# An antibody Fv against a halobacterial DeoR-type domain

The binder covers a surface of strands and loops, edged by helices, on an HTH deoR-type domain-containing protein from Halobacteria. Valines and a tryptophan lie there among charged side chains, many of them acidic.

The target sequence: MGDGTRSGPFEKQHPDEALVRFIETEEVVTTREVADRFDYHLQTARRRLNALHDEGVIERKDVGKRFVWWISDESSTRG

The starting heavy and light variable domains: VH: QVQLVQSGAEVRKPGASVKVSCKASGDTSKAATYSWVRQAPGQGLEWMGSILPVLDVAAYAQKFQGRVTITADESTSTAYMELSSLRSEDTAIYYCARRVLVRGNRSSWGKGTLVTVSS VL: DIQMTQSPSTLSASIGDRVTITCRASEGISNELAWYQQKPGKAPKLLIYKASSLQSGAPSRFSGSGSGTDFTLTISSLQPDDFATYYCQQSYKAPSTFGGGTKLEIK

Co-folded model of the target and the binder:
Amino acid sequence: MGDGTRSGPFEKQHPDEALVRFIETEEVVTTREVADRFDYHLQTARRRLNALHDEGVIERKDVGKRFVWWISDESSTRG
Amino acid sequence: QVQLVQSGAEVRKPGASVKVSCKASGDTSKAATYSWVRQAPGQGLEWMGSILPVLDVAAYAQKFQGRVTITADESTSTAYMELSSLRSEDTAIYYCARRVLVRGNRSSWGKGTLVTVSS
Amino acid sequence: DIQMTQSPSTLSASIGDRVTITCRASEGISNELAWYQQKPGKAPKLLIYKASSLQSGAPSRFSGSGSGTDFTLTISSLQPDDFATYYCQQSYKAPSTFGGGTKLEIK
């Protein structure tokens, strides 16, 4: 669990690693779930998730009212 | 690998409702979406809506908004689609499809449920 | 909604032909496009996901390409089992949408 601020030491120490691990463990998350887990403002959560998506680390999908996010496939085999 | 078993064929009169079920077995991933796709006789595939049960997130095609409700019961691995205010043009085969979002692509389709709406 | 325009609607071809089917999205969908094969009386079967990834168990003669708005399904050498109707589907943005279908017929 992060600290009680939106930019606490947890974020500074491992800004993307902890977020990626959370998404991997949950399999699929909403932006609000990320914000709640790390005590981010919703806009901050969006910004961080979009950055990971732009880097190809995570996928996103518009499910009508919100985005959901999950870890990109890293396998070299696709069937 | 994943089997989807849909409920049996239905016959309904115009104005009635129908509820079709889709039970999954063989995959425990909670990151699975269930989609409902219908196909009228001689026509193409038409997406009706989907649900991601683990997050209770559903989306619907605008054409069906207000007439379709998609739900799921995680404890029984079963998705449901209910279509109300039926018309003759709702006569179609209704397919359930399940897709797991993570760790590769796992996709399955049910065999379809014929819904016939006749006066 | 994102409209998917699939062409041709009907295609006649001979065994051994190279076949190309196209799908165009009305706005960018990145690589979130799937291709399905459907035979009469059967459920659709996924062939290609994420524009170019071959589904496990699909024959290697099927390939997909494209990103953004323009996508192509290619059958490198047509076999008897390939006569069917093919659909594209975008899942980039709800509501998800299908193309109108391409019926592939024996010449």

Every structure and outcome here is a computed prediction, untested by experiment. Binder residues carry H: or L: for their chain, and target residues have no prefix. Numbering runs sequentially along each chain rather than following an antibody scheme. Each trial modifies the template, the best design so far, and is compared with it.

## The charged rim

L:Lys50 forms a salt bridge with Glu59, and L:Lys93 rests against Asp62. Does L:Lys50→Arg + L:Lys93→Phe help, hurt or make no difference? The prediction is neutral, so the template stays. The arginine pairs with Asp73 instead, the phenylalanine finds no lasting partner, and the heavy chain loses some contact with Val28 and Val29. One salt bridge may simply stand in for another.

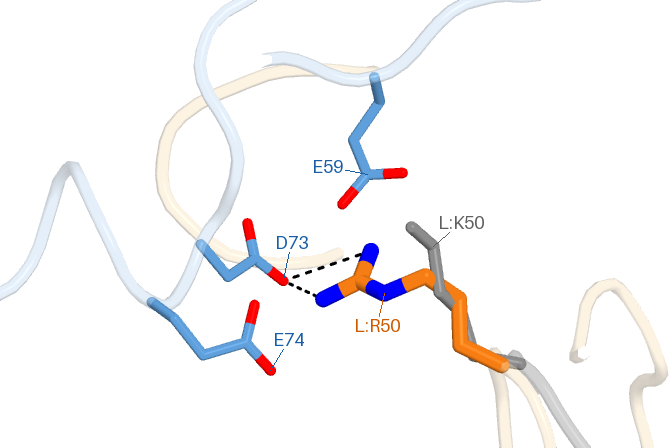
L:Lys50→Arg near Glu59, Asp73 and Glu74, with the old side chain gray, the new one orange and target residues blue. These views use one predicted model apiece and draw its polar contacts as dashes; the text goes by what most predictions agree on, which may be fewer bonds.

H:Ser29 hydrogen-bonds to Glu27, and the backbone of H:Gly104 to Asp73. Does H:Ser29→Ala + H:Gly104→Asp hurt binding? No, predicted binding is essentially unchanged, and we keep the template. Both bonds vanish, along with the salt bridge from H:Arg103 to Glu27. Such polar links may be worth little, since water can replace them.

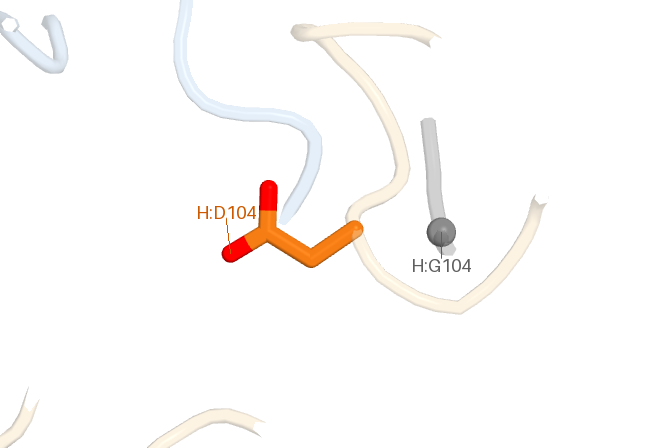
H:Gly104→Asp, with the old binder laid onto the new pose and no target residue close enough to draw.

## The loops facing Val28, Lys61 and Trp70

H:Val54, in CDR-H2, only grazes Val28. How would binding shift with H:Val54→Met? It is predicted to strengthen, and this becomes the template. Methionine settles against Val28, as does H:Leu101, while H:Ala31 and H:Leu52 let go of it. The longer, flexible side chain probably covers a nonpolar surface that valine could hardly reach.

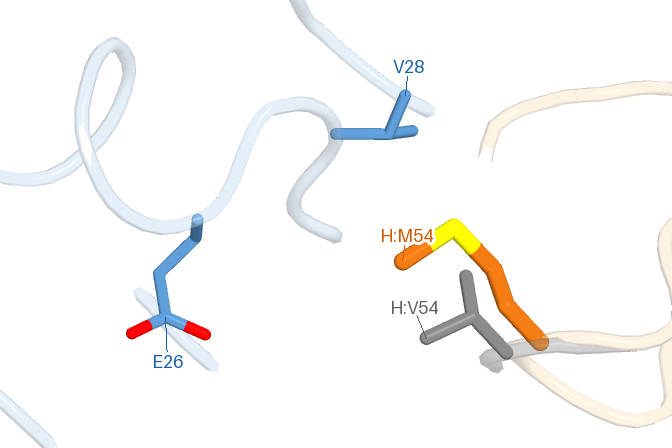
H:Val54→Met beside Glu26 and Val28.

H:Leu52 lies against Val68. In CDR-L3, L:Ala94 touches Asp62 and bonds to it through the backbone, while L:Ser96 has no regular partner. Is H:Leu52→Ile + L:Ala94→Trp + L:Ser96→Glu worth synthesizing for tighter binding? Yes, the prediction is better, and all three changes carry forward.

Isoleucine keeps the Val68 contact, tryptophan covers Val63 with its backbone bonded to that of Asp62, and glutamate forms a salt bridge with Lys61. Added burial and a matched charge plausibly outweigh the salt bridges lost to Glu27 and Glu59, though no single change can claim the gain.

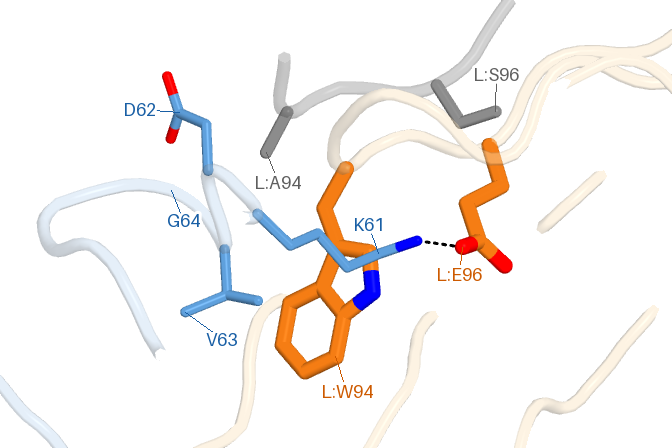
L:Ala94→Trp + L:Ser96→Glu beside Lys61, Asp62, Val63 and Gly64.

In CDR-H3, H:Val102 touches Glu27 and Trp70, and H:Ser107 makes no lasting contact. Is H:Val102→Ile + H:Ser107→Asn predicted to be the better binder? Yes, and it becomes the template. Isoleucine lies against Ile71, H:Met54 extends its contact to Glu27, and H:Leu101 regains Val28. The asparagine stays clear of the target, which suggests that the new nonpolar fit at H:102 matters more, but the two changes are not separated.

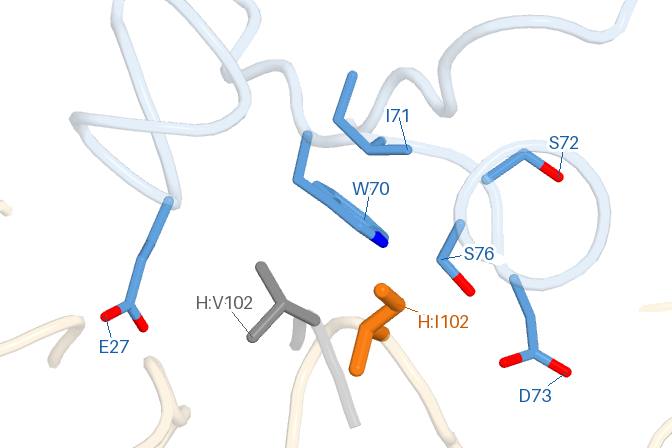
H:Val102→Ile among Glu27, Trp70, Ile71 and Asp73.

## CDR-H1 and the periphery

H:Thr33 has no regular partner on the target. Were the binder to carry H:Thr33→Tyr, how would it fare? Worse than the template, by prediction. Tyrosine only brushes Lys61, while H:Met54 loses Glu27 and Val28, and H:Ala31 loses its backbone bond to Glu27. The ring may disturb neighbouring loops while offering little itself.

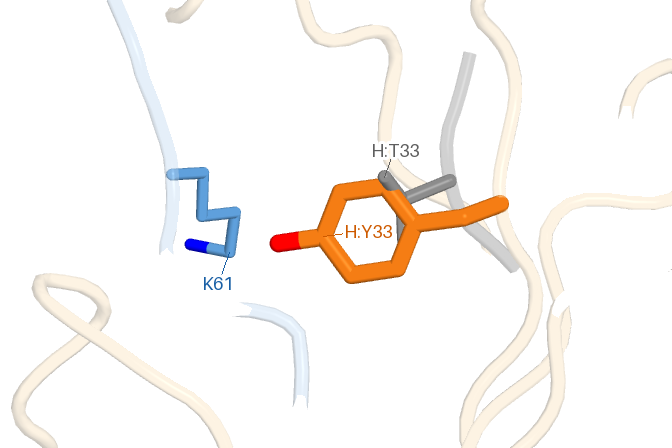
H:Thr33→Tyr near Lys61.

Like H:Thr33, neither H:Thr28 nor L:Ser53 engages the target. How would you rate H:Thr28→Ser + H:Thr33→Tyr + L:Ser53→Asn? It is predicted to hurt. Serine and asparagine remain unengaged, and tyrosine again skims Lys61. H:Lys30 gains a salt bridge with Glu26, but that apparently cannot repay the contacts lost by H:Met54 and H:Leu55.

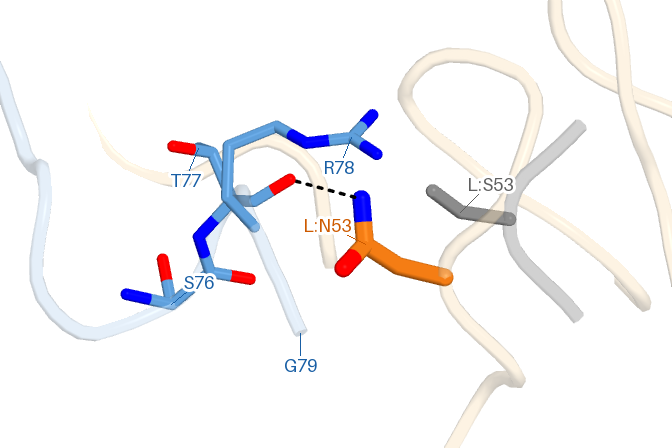
L:Ser53→Asn near the target's tail, Ser76 to Gly79.

Does H:Thr28→Ser + H:Thr33→Tyr hurt, with just those two unengaged threonines replaced? Yes, predicted binding weakens. Neither replacement gains a firm hold, and H:Met54 again leaves Glu27 and Val28. The setback therefore does not require the light-chain change.

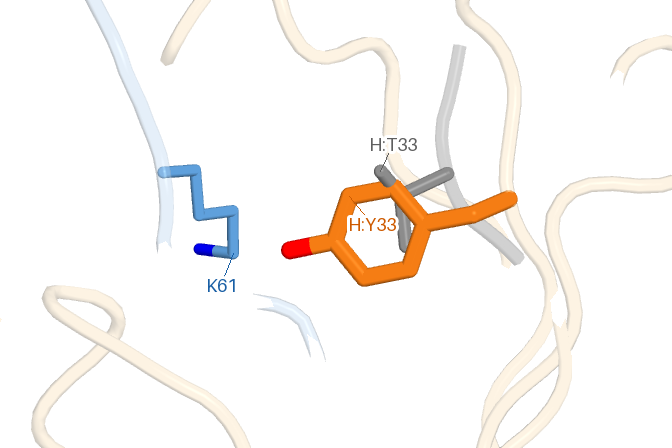
H:Thr33→Tyr and the target's Lys61.

## Around the valine patch

H:Leu55 spans Val28, Val29, Thr30 and Val68. H:Ile102 touches Ile71, and L:Ser91 has a backbone bond to Lys61. How would binding shift with H:Leu55→His + H:Ile102→Val + L:Ser91→Trp? It is expected to weaken.

Histidine hydrogen-bonds to Glu33 and the Val28 backbone but gives up Val68. Valine returns to Glu27 and Trp70, tryptophan merely keeps the backbone bond, and H:Met54 loses its hold. New polar bonds seem a poor exchange for nonpolar contact here, although the blame cannot be divided.

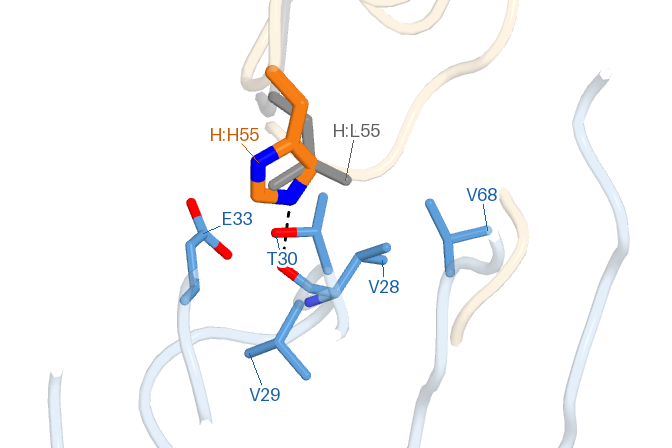
H:Leu55→His among Val28, Val29, Thr30, Glu33 and Val68.

H:Ala31 sits against Glu27 and Val28, with a backbone bond to the former. H:Ile52 touches Val68, and H:Val57 meets Val63 and Arg66. Is H:Ala31→Arg + H:Ile52→Trp + H:Val57→Tyr worth making? No, it is predicted to bind far worse.

The new contacts look attractive: arginine reaches Trp70 and pairs with Asp73, tryptophan covers Val28, Val63 and Val68, and tyrosine bonds to the backbone of Val63 and Lys65. Yet position H:31 abandons its old partners, and H:Leu55 loses Val28 and Val29. Together, these large side chains probably crowd out the existing fit.

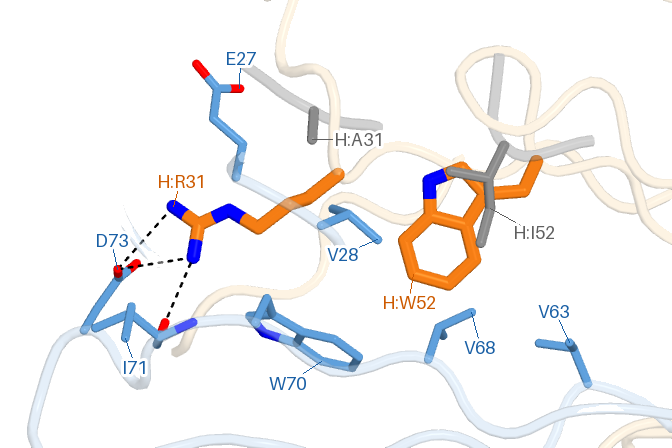
H:Ala31→Arg + H:Ile52→Trp among Glu27, Val28, Val63, Val68, Trp70 and Asp73.

H:Thr28 lies in CDR-H1 without a target partner. Is H:Thr28→Ser alone predicted to be the better binder? No, it is predicted to be worse. Serine has no partner either, and the contacts do not explain the result. Threonine's branched side chain might help shape the loop.

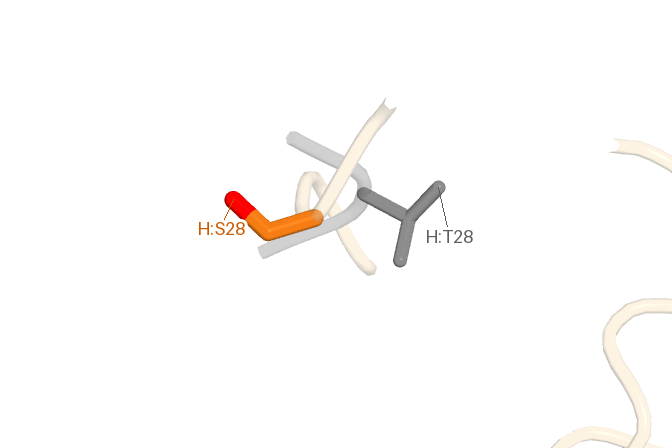
H:Thr28→Ser, with no target residue close enough to draw.

H:Met54 rests on Glu27 and Val28, H:Leu55 spans the valine patch, and H:Ile102 meets Ile71. How would a binder with H:Met54→Leu + H:Leu55→Phe + H:Ile102→Leu fare? Far worse than the template, the prediction says.

Leucine at H:54 scarcely reaches Val28, much like the original valine. Phenylalanine keeps the partners of H:55, but leucine at H:102 trades Ile71 for Glu27. H:Ile52 also loses Val68, and H:Arg103 its salt bridge with Asp73. All three replacements are hydrophobic, so shape and reach probably matter as much as greasiness.

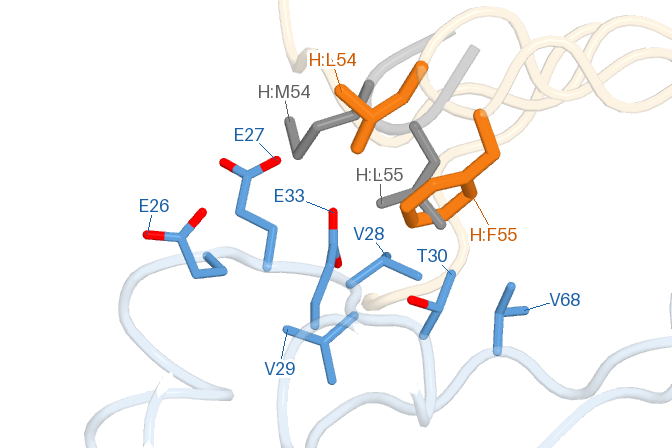
H:Leu55→Phe + H:Met54→Leu beside Glu27, Val28, Val29, Thr30 and Val68.

## CDR-L2 and the strand face

L:Ser53, in CDR-L2, makes no lasting contact. Does L:Ser53→Asn alone help, hurt or neither? It is neutral in the prediction, and the template stays. Asparagine is equally unengaged, as one might expect when small polar residues are exchanged outside the contact surface.

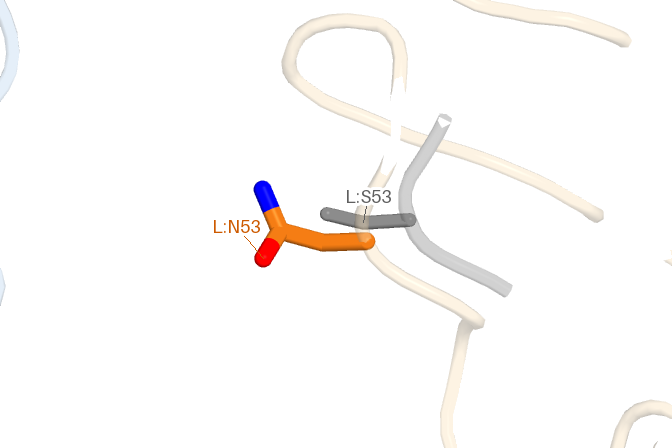
L:Ser53→Asn, with no target residue near enough to show.

Does H:Thr33→Tyr + L:Ser53→Asn, again at positions without partners, hurt binding? Yes, according to the prediction. Tyrosine just skirts Lys61, asparagine finds nothing, and H:Ala31 loses Val28. Since asparagine alone is neutral and tyrosine alone is harmful, tyrosine is the likely cause. H:Met54 keeps its contacts this time, so dislodging it cannot be the whole explanation.

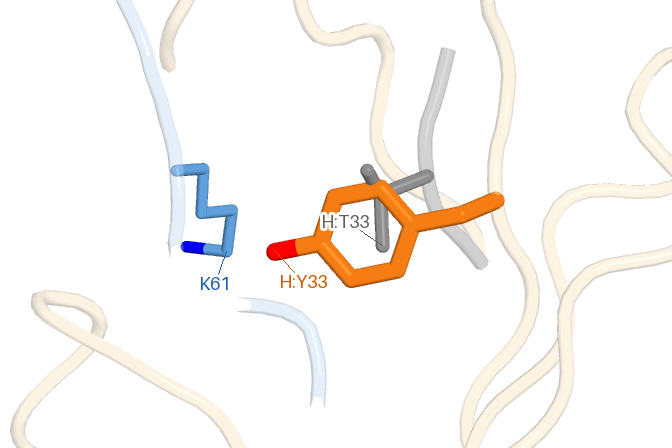
H:Thr33→Tyr shown with Lys61.

H:Ile52 touches Val68, and the backbone of L:Ser91 bonds to Lys61. How would binding shift with H:Ile52→Thr + L:Ser91→Gln? It is predicted to weaken. Glutamine preserves the backbone bond, but threonine loses Val68, and H:Met54 comes away from Glu27 and Val28. New polar links from H:Ser29 and H:Lys30 do not compensate. Threonine is probably too short and polar for this spot.

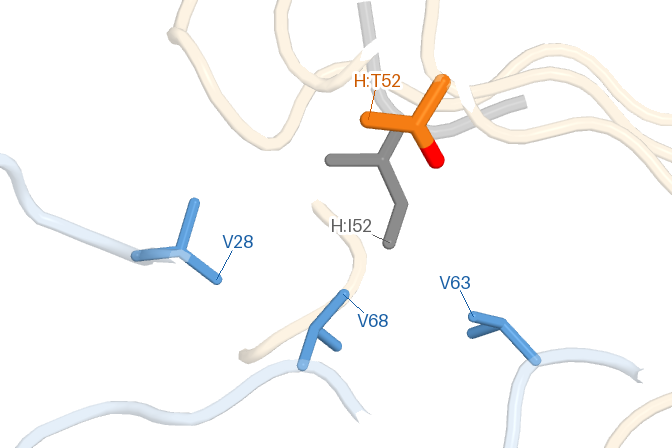
H:Ile52→Thr near Val28, Val63 and Val68.

## The whole interface

The best design carries H:Leu52→Ile + H:Val54→Met + H:Val102→Ile + H:Ser107→Asn + L:Ala94→Trp + L:Ser96→Glu. It is predicted to bind far better than the starting design, and its interface is modelled with confidence.

Its sequence: VH: QVQLVQSGAEVRKPGASVKVSCKASGDTSKAATYSWVRQAPGQGLEWMGSIIPMLDVAAYAQKFQGRVTITADESTSTAYMELSSLRSEDTAIYYCARRVLIRGNRNSWGKGTLVTVSS VL: DIQMTQSPSTLSASIGDRVTITCRASEGISNELAWYQQKPGKAPKLLIYKASSLQSGAPSRFSGSGSGTDFTLTISSLQPDDFATYYCQQSYKWPETFGGGTKLEIK

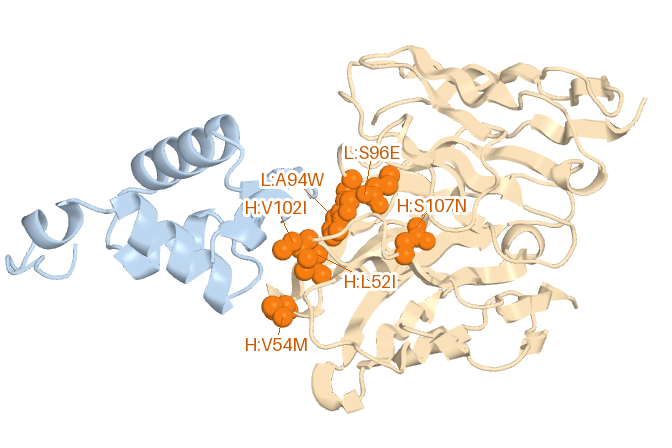
The final complex, with the target pale blue, the binder pale orange and side chains that differ from the start as orange spheres.

So what does this target want? The predictions favor closely fitted nonpolar side chains over Val28, Val63 and Val68: flexible methionine at H:54, with medium aliphatic residues at H:52, H:55 and H:57, and a small alanine at H:31. In CDR-H3, they favor H:Leu101 against Val28 and Trp70, isoleucine at H:102 against Ile71, and a positive H:Arg103 beside Asp73. In CDR-L3, they favor backbone bonds to Lys61 and Asp62, tryptophan at L:94 over Val63, and an acid at L:96 facing Lys61. Several of these preferences rest on changes made together.

The predictions argue against tyrosine at H:33, serine at H:28, and combinations that put bulky or polar residues into the valine patch. Extra hydrogen bonds and salt bridges do not appear to repay the loss of that nonpolar fit.